The target is small nuclear ribonucleoprotein Sm D2 from saccharomyceta: MDAPDYEFSQGPLRLLATAVQQDKKVLVSLRNTHKLVASVKAFDKHCNMVLENVKEFWYDGEDGNKALRERYTAKMFLRGDSVVLVLHHE

The starting antibody Fv, with each chain numbered sequentially: VH: EVHLVESGGGLVQPGRSLRLSCAASGFTFDDSNMHWVRQAPGKGLEWVSDISIGSMYTGYADSVKGRFTVSRDNAKNSLYLQMNSLRGEDTAIYYCAKSPEIKRGYFDSGLDVWGQGTTVTVSS VL: DIQMTQSPILLSASVGDRVTITCRASQSVDDDVNWYQQRTNGSPRLLIYAASNLQSGVPSRFSGSGSGTDFTLTINSLQPDDEADYYCQQTYDDSVWTFGAGTRLEIK

Predicted complex (target, then binder):
Amino acid sequence: MDAPDYEFSQGPLRLLATAVQQDKKVLVSLRNTHKLVASVKAFDKHCNMVLENVKEFWYDGEDGNKALRERYTAKMFLRGDSVVLVLHHE
Amino acid sequence: EVHLVESGGGLVQPGRSLRLSCAASGFTFDDSNMHWVRQAPGKGLEWVSDISIGSMYTGYADSVKGRFTVSRDNAKNSLYLQMNSLRGEDTAIYYCAKSPEIKRGYFDSGLDVWGQGTTVTVSS
Amino acid sequence: DIQMTQSPILLSASVGDRVTITCRASQSVDDDVNWYQQRTNGSPRLLIYAASNLQSGVPSRFSGSGSGTDFTLTINSLQPDDEADYYCQQTYDDSVWTFGAGTRLEIK
């Protein structure tokens, strides 16, 4: 399928469209409490995303003694139903 | 030209295993979600499994969950289905299918290219 | 799982006819419905995506419509090569894609 022209006036799809068009990074909070900082390559109407250069962060361990963990993924498909919050990150 | 070619089908006894392969060419394999769909003799299409770009998500139909494992190797442009504990009801033609290459921007879904299928027969 | 109910199960028509196949979802699926054609001994072929968009290379006599729960595939001016099985599919629930049971179209 060809990539059609897209425009969104409001809501989370507007944020994703802006991120793609302006090549801006986003911060994504996931339901498993992990955070992602990534570039948005593509998205659909359900806020499913293809992300690039993904830095994933989470804390591991007990309260008061948690260790920060990181993982790098070059490209991933992220399901919209895993997403709690998306913000422009720069 | 875009091609998906399945292999690894055959006749097996119940309880045995098979591994299906799908060789992809003519498109950027890394930019497509990949799927297995099967069709029992004389029956309709049944979605079996999928695996996302980056392999973060795998999905399975309830009828195969716990027995089948999907995987992909982007370096080899290949999709795999490991089928364990095979049953008579797994007898079908197994198709490899792809989503459209996800290009920069907005995308839609669909299975735009299918292979020719490979036949799995599970019989005593 | 979202059930996709197709009707009719079997359709018989003549060359030149306009035929309509319907698909009803058990819940709203917005416009996340695709239609596939499968000729005898062939692999499935995508015809329509997102309810109404014609896939590249598919003749314009095929069209799709609908949103929510009720969807229609229409073939205008039926041709001999249109004899096939037709399937709708929902992709609204990414975790479990489902197909309709199929409609066999026979040419008299």

Everything said here about structures and binding outcomes is computed rather than measured.

Against the starting design, the H:F107I variant roughly ties on predicted affinity (H: and L: mark the binder's heavy and light chains, and target residues have no prefix). In CDR-H3, H:F107 lies against A42, F43, D44, N48 and F77. Isoleucine keeps the backbone hydrogen bond with F43 but trades D44 and F77 for M49 and V50, while H:I102 loses its contacts with K41 and F77. The gains and losses may simply cancel, and the starting design remains the current lead.

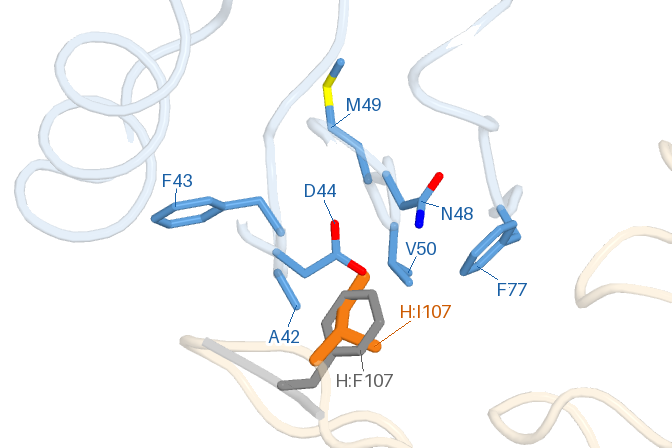
H:F107I, with the old side chain in gray, the new one in orange, and target residues including F43, V50 and F77 in blue. Each close-up shows one of several predicted models, with close polar atoms joined by dashes; the text goes by what most predictions agree on, which may be fewer bonds.

H:G105W is a large loss for predicted binding. This CDR-H3 glycine hydrogen-bonds to the backbones of K41 and F43 through its own backbone. The tryptophan variant cannot be placed reliably on the target, so its contacts are unknown. My guess is that such a close approach leaves little room for an indole ring.

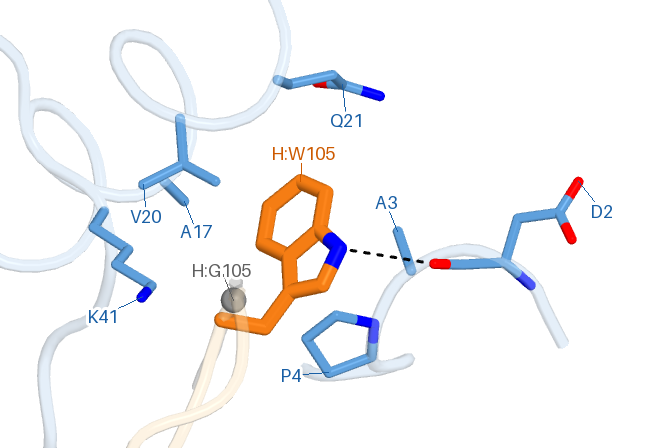
H:G105W, shown with target residues including A17, V20, Q21 and K41.

With L:Y92E/L:D94Q, binding is expected to increase relative to the current lead. Both positions are in CDR-L3. L:Y92 has no lasting contact, and the glutamate only grazes H46. L:Q94 keeps the hydrogen bond that the aspartate makes to N48, now through a longer, neutral side chain. These small differences don't really explain the gain or say which replacement matters. Both carry forward.

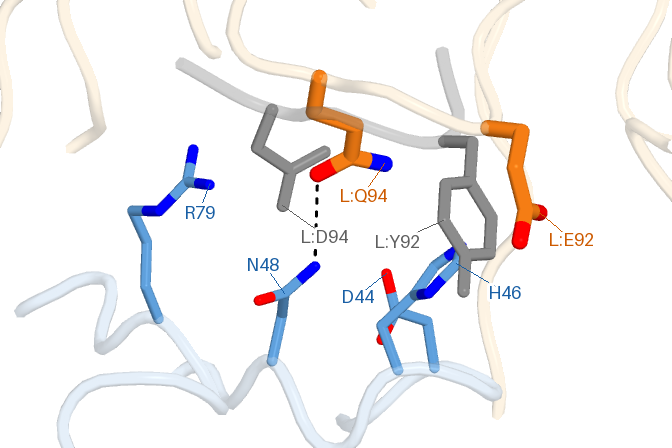
L:Y92E/L:D94Q beside the target's D44, H46, N48 and R79.

Honestly, the H:I102T/H:F107W mutant looks like a big step backward in the predictions. Threonine retains the backbone bond to K41 and the contact with V50, but no longer reaches F77. Tryptophan preserves the phenylalanine's contacts and adds V50. A smaller, more polar residue at H:102 may cover the hydrophobic V50 and F77 patch poorly, though this variant cannot separate the two CDR-H3 changes.

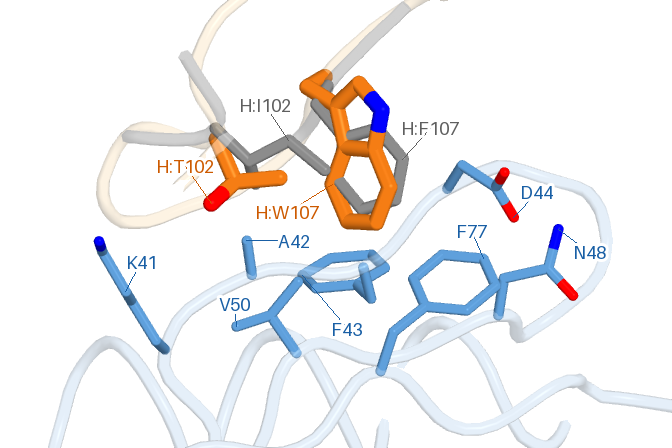
H:I102T/H:F107W with target residues including K41, F43, V50 and F77.

Against the current lead, the H:I53L/L:S95R variant wins on predicted affinity. In CDR-H2, H:I53 touches K75 and makes a backbone hydrogen bond with F77, whereas leucine gives up both and rests against F77. In CDR-L3, neither serine nor arginine at L:95 holds a steady contact. Leucine may suit the aromatic surface better, but the credit belongs to the pair, and both join the current lead.

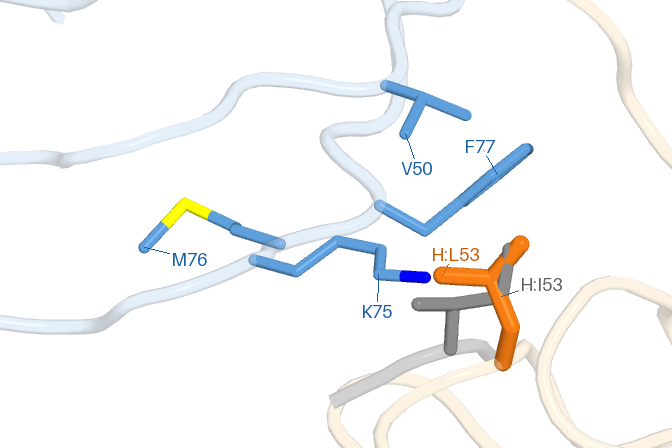
H:I53L near the target's V50, K75, M76 and F77.

H:Y106H is a loss for modelled binding. The CDR-H3 tyrosine spreads across Y6, F8, F43, D44 and K45, while histidine keeps only F8, F43 and D44. The smaller, more polar ring probably cannot span this partly aromatic surface.

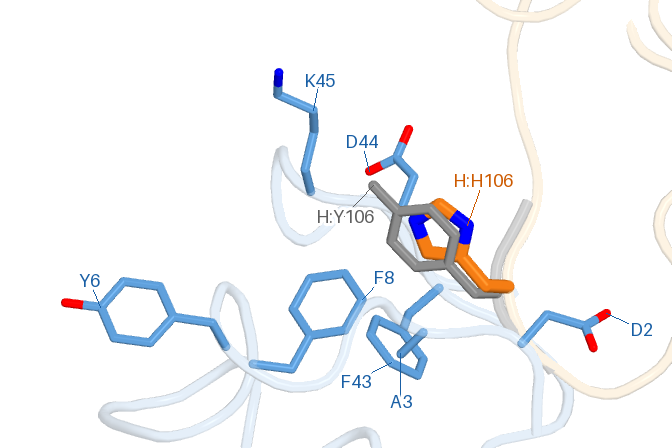
H:Y106H among target residues including Y6, F8, F43 and K45.

Once H:R104N/H:Y106R is introduced, binding is expected to fall sharply relative to the current lead. Beforehand, H:R104 lies along V20 and K41, and H:Y106 covers its aromatic patch. Afterward, there is no trustworthy bound arrangement to inspect. Shortening one side chain and swapping the other's ring for a positive charge plausibly undermines CDR-H3, but I can't divide the blame.

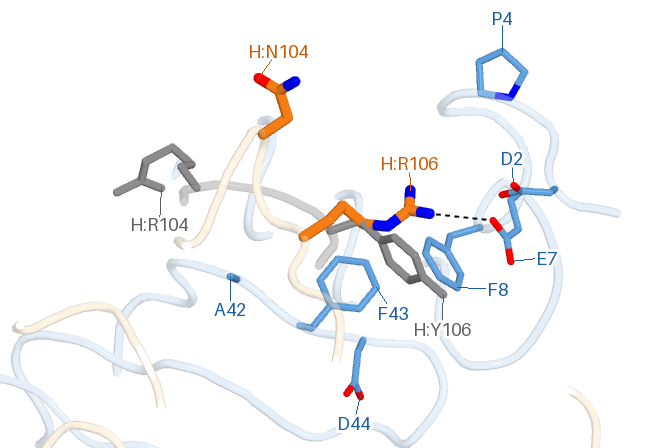
H:R104N/H:Y106R with target residues including F8, A42, F43 and D44.

The H:F107W/L:D30G mutant looks like a wash for predicted binding. Tryptophan holds on to everything the phenylalanine touches and adds M49 and V50. In CDR-L1, glycine removes the L:D30 salt bridge to K45, but H:D108 picks up a bridge to the same lysine. Tryptophan thus seems tolerable here, which hints that threonine is the problem in H:I102T/H:F107W, although the backgrounds differ. Neither replacement is kept.

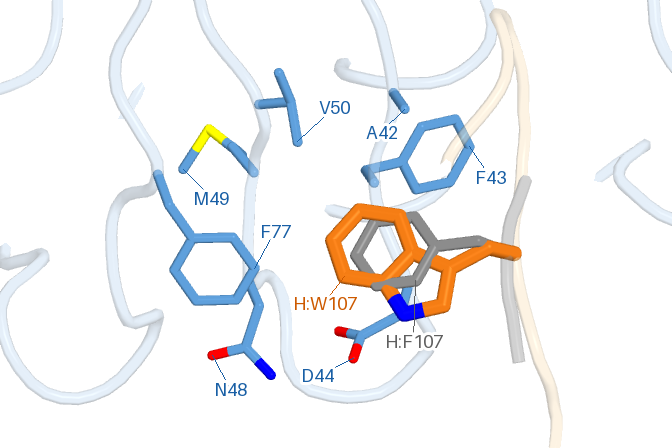
H:F107W with target residues including F43, M49, V50 and F77.

Against the current lead, the H:F107L/L:D30E variant loses heavily on computed affinity. Glutamate maintains the salt bridge to K45, and leucine keeps the phenylalanine's contacts apart from F77. However, H:I102 also loses F77 and its backbone bond to K41, and H:D31 in CDR-H1 loses its bridge to K41. New CDR-H3 contacts with K41, D23 and A3 apparently don't compensate. Uncovering F77 can't be the whole story, since H:F107I does that too and ties.

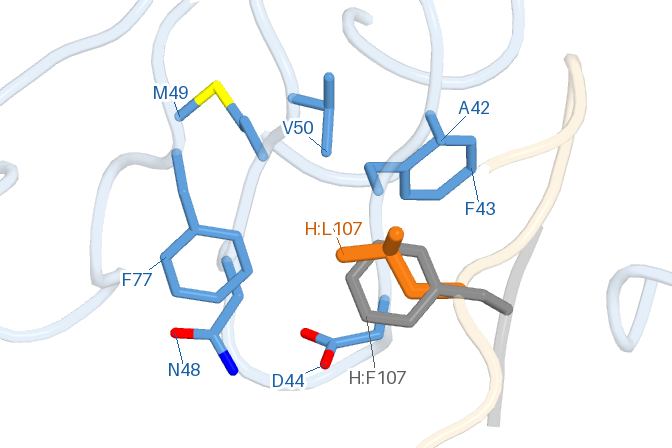
H:F107L with target residues including A42, F43, N48 and F77.

H:L53N/H:R104G is a major loss for predicted binding. Asparagine still sits against F77, though it is a polar partner for that ring. Glycine gives up the arginine's packing along V20 and K41 and only skims K41 and A42. The bonds from H:D31 and H:I102 to K41 also disappear, while L:T91 gains a backbone bond to H46. A looser grip around K41 is one plausible cause.

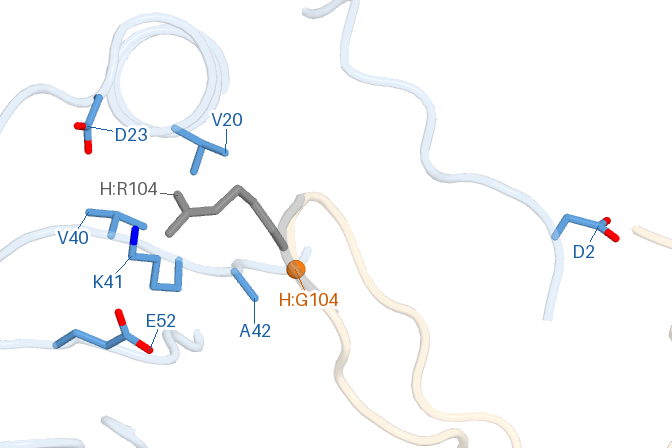
H:R104G with target residues including V20, D23, K41 and A42.

With H:G105P/L:D31N, binding is expected to decrease relative to the current lead. Proline touches V20 and keeps the backbone bond with F43 but loses the one with K41, consistent with its lack of an amide hydrogen. Asparagine reduces the L:D31 salt bridge with K45 to a hydrogen bond. Nearby, H:Y106 slips off Y6 and K45, and L:D32 stops packing against K45. Either replacement could contribute.

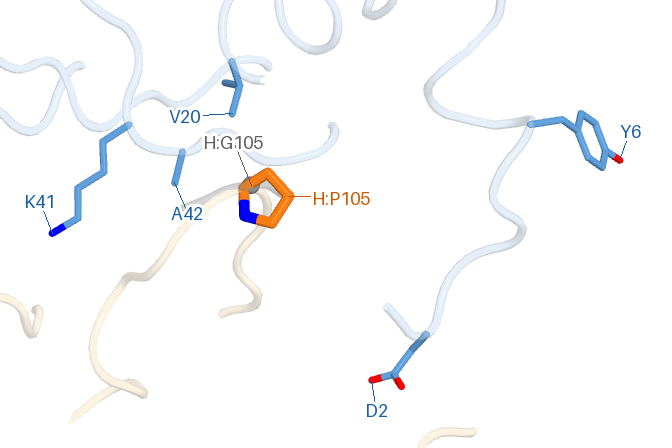
H:G105P near target residues including Y6, V20, K41 and A42.

Honestly, the H:I102W mutant looks like a step backward for modelled binding. Tryptophan keeps V50 and F77 and extends to A42, F43 and D44, but the backbone bond to K41 goes. Meanwhile, H:F107 loses A42, N48 and F77. The bulky ring seems to compete with its own neighbor for the same surface.

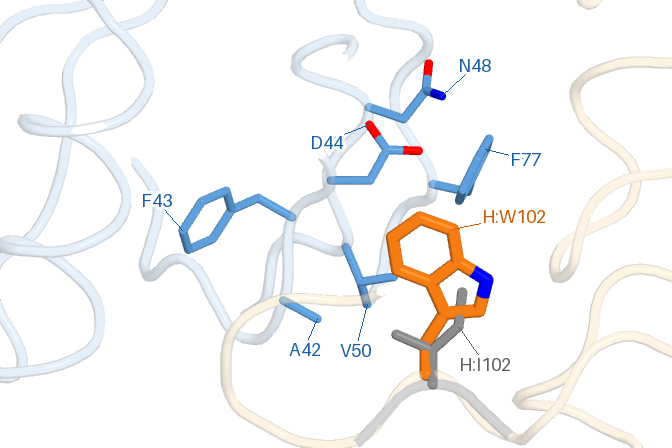
H:I102W with target residues including A42, F43, V50 and F77.

Against the current lead, the H:L53I/H:G105L variant loses badly on predicted affinity. Isoleucine restores the original K75 contact and F77 backbone bond and also touches M76, but undoes half of an earlier favorable pair. H:L105 keeps its backbone bonds and adds packing with V20 and F43, and H:M56 gains L78. Yet H:Y106 and L:D32 both lose their packing against K45, as in the proline variant. I suspect that a side chain at H:105 disturbs how the neighboring residues settle.

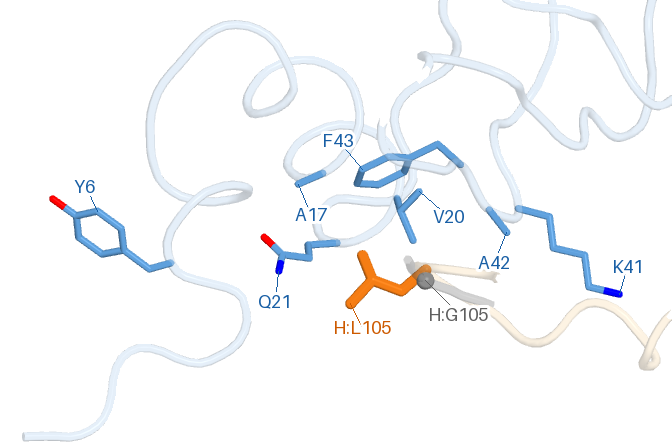
H:G105L with target residues including V20, K41, A42 and F43.

H:Y57F/L:Q94G is a loss for computed binding. In CDR-H2, phenylalanine still covers F77, L78 and R79, but lacks the hydroxyl to bond with the R79 backbone. Glycine exchanges the glutamine's hydrogen bond to N48 for a backbone bond to R79, and L:D32 loses its packing against K45. The original polar contacts may be worth more than the new one, though neither change is tested alone.

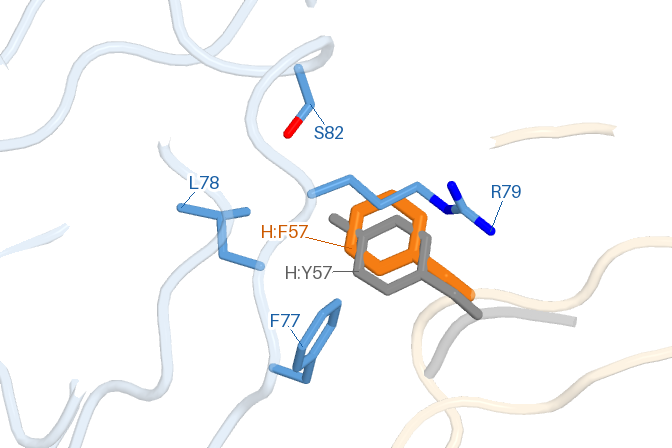
H:Y57F beside the target's F77, L78, R79 and S82.

Once H:R104M is introduced, binding is expected to drop relative to the current lead. Methionine keeps the V20 contact but loses K41. Since this is a lone replacement, it suggests that a flexible hydrophobic chain is not enough. Arginine's reach, or its charge near the acidic D23, probably matters.

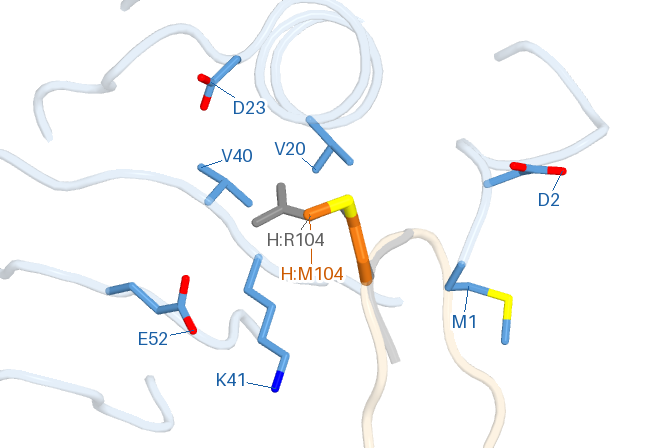
H:R104M with target residues including V20, D23, K41 and E52.

The H:R104Q/L:D32W mutant looks like a long step backward in the predictions. Glutamine still contacts V20 and K41, without the positive charge. In CDR-L1, tryptophan leans on K45 and H46 but forfeits the aspartate's salt bridge and hydrogen bond to them. Elsewhere, H:D31 loses K41, H:Y106 loses Y6 and H:F107 loses N48. Packing appears to be a poor substitute for charge at one or both positions.

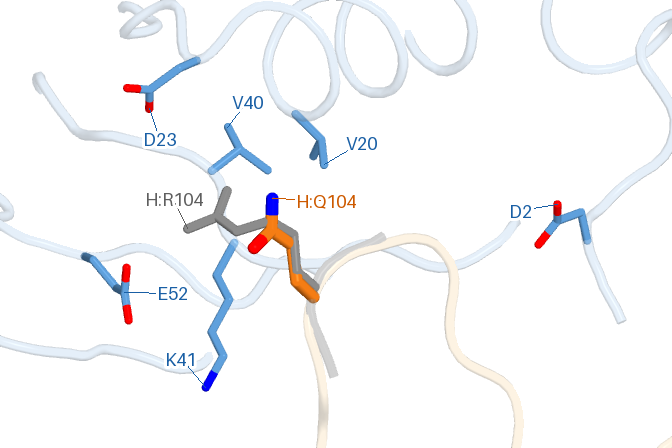
H:R104Q with target residues including V20, D23, V40 and K41.

Against the current lead, the H:S109G variant wins on predicted affinity. Neither residue at this CDR-H3 position makes a persistent contact with the target, so contacts don't explain the result. Glycine might let the loop adopt its bound shape more comfortably, but that is speculation. The replacement carries forward.

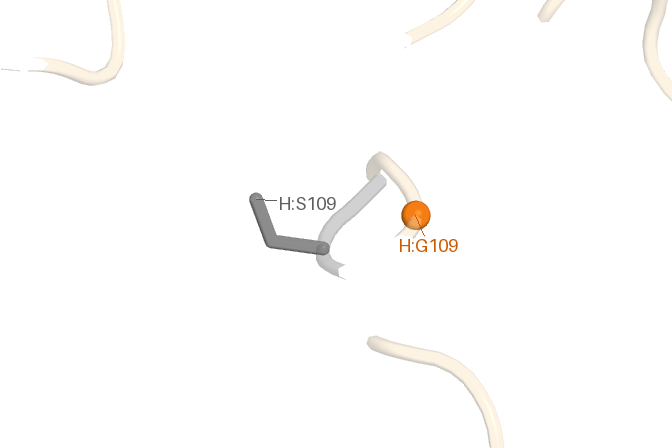
H:S109G, with no target residue close enough to be drawn.

L:D30Y/L:D31N is about binding-neutral in the predictions. Both aspartates form salt bridges with K45. Tyrosine makes no stable contact, and asparagine offers the lysine only a hydrogen bond. With L:D32 still present, these outer acids may be partly redundant. The current lead stays as it is.

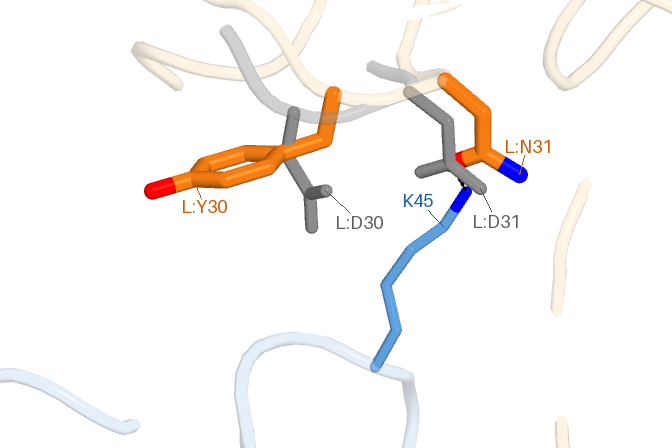
L:D30Y/L:D31N next to the target's K45.

The best design overall carries H:I53L/H:S109G/L:Y92E/L:D94Q/L:S95R. It is predicted to bind far better than the start, and its interface is modelled with confidence. Its sequence is: VH: EVHLVESGGGLVQPGRSLRLSCAASGFTFDDSNMHWVRQAPGKGLEWVSDISLGSMYTGYADSVKGRFTVSRDNAKNSLYLQMNSLRGEDTAIYYCAKSPEIKRGYFDGGLDVWGQGTTVTVSS VL: DIQMTQSPILLSASVGDRVTITCRASQSVDDDVNWYQQRTNGSPRLLIYAASNLQSGVPSRFSGSGSGTDFTLTINSLQPDDEADYYCQQTEDQRVWTFGAGTRLEIK

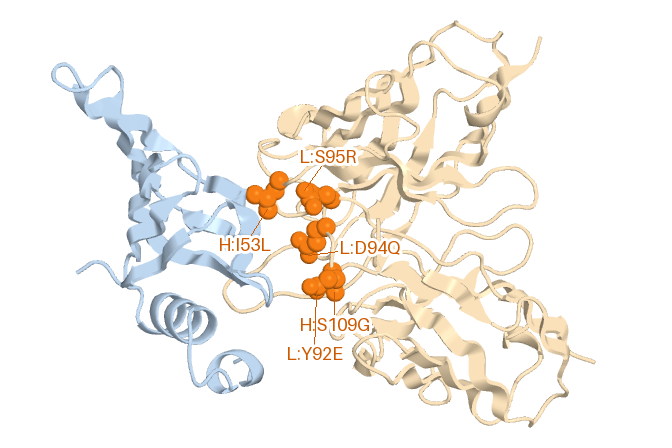
The whole final complex, with the target in pale blue, the binder in pale orange and the side chains that differ from the start as orange spheres.

For this target, the predictions favor a CDR-H3 that pairs its backbone with the strand at K41 and F43. That means glycine at H:105, a medium-sized hydrophobic residue like isoleucine at H:102 over V50 and F77, and tyrosine at H:106 against F8 and F43. They also favor arginine at H:104, which in the final model forms a salt bridge with D23 and bonds to the V20 backbone. H:107 suits phenylalanine, with isoleucine and, in one pairing, tryptophan doing about as well. Glycine is preferred at H:109 despite making no contact.

Around that loop, the favored design covers M76 through R79 with H:S52, H:L53, H:M56 and H:Y57, and offers N48 a hydrogen bond from L:Q94. It meets the target's lysines with acids: H:D31 for K41 and K75, and L:D32 for K45, with L:D30 and L:D31 looking more negotiable. The predictions argue against adding a side chain at H:105, putting a bulky ring at H:102, shrinking the ring at H:106 or neutralizing H:104. Extra contacts are not favored for their own sake, particularly when they push a neighbor off the target.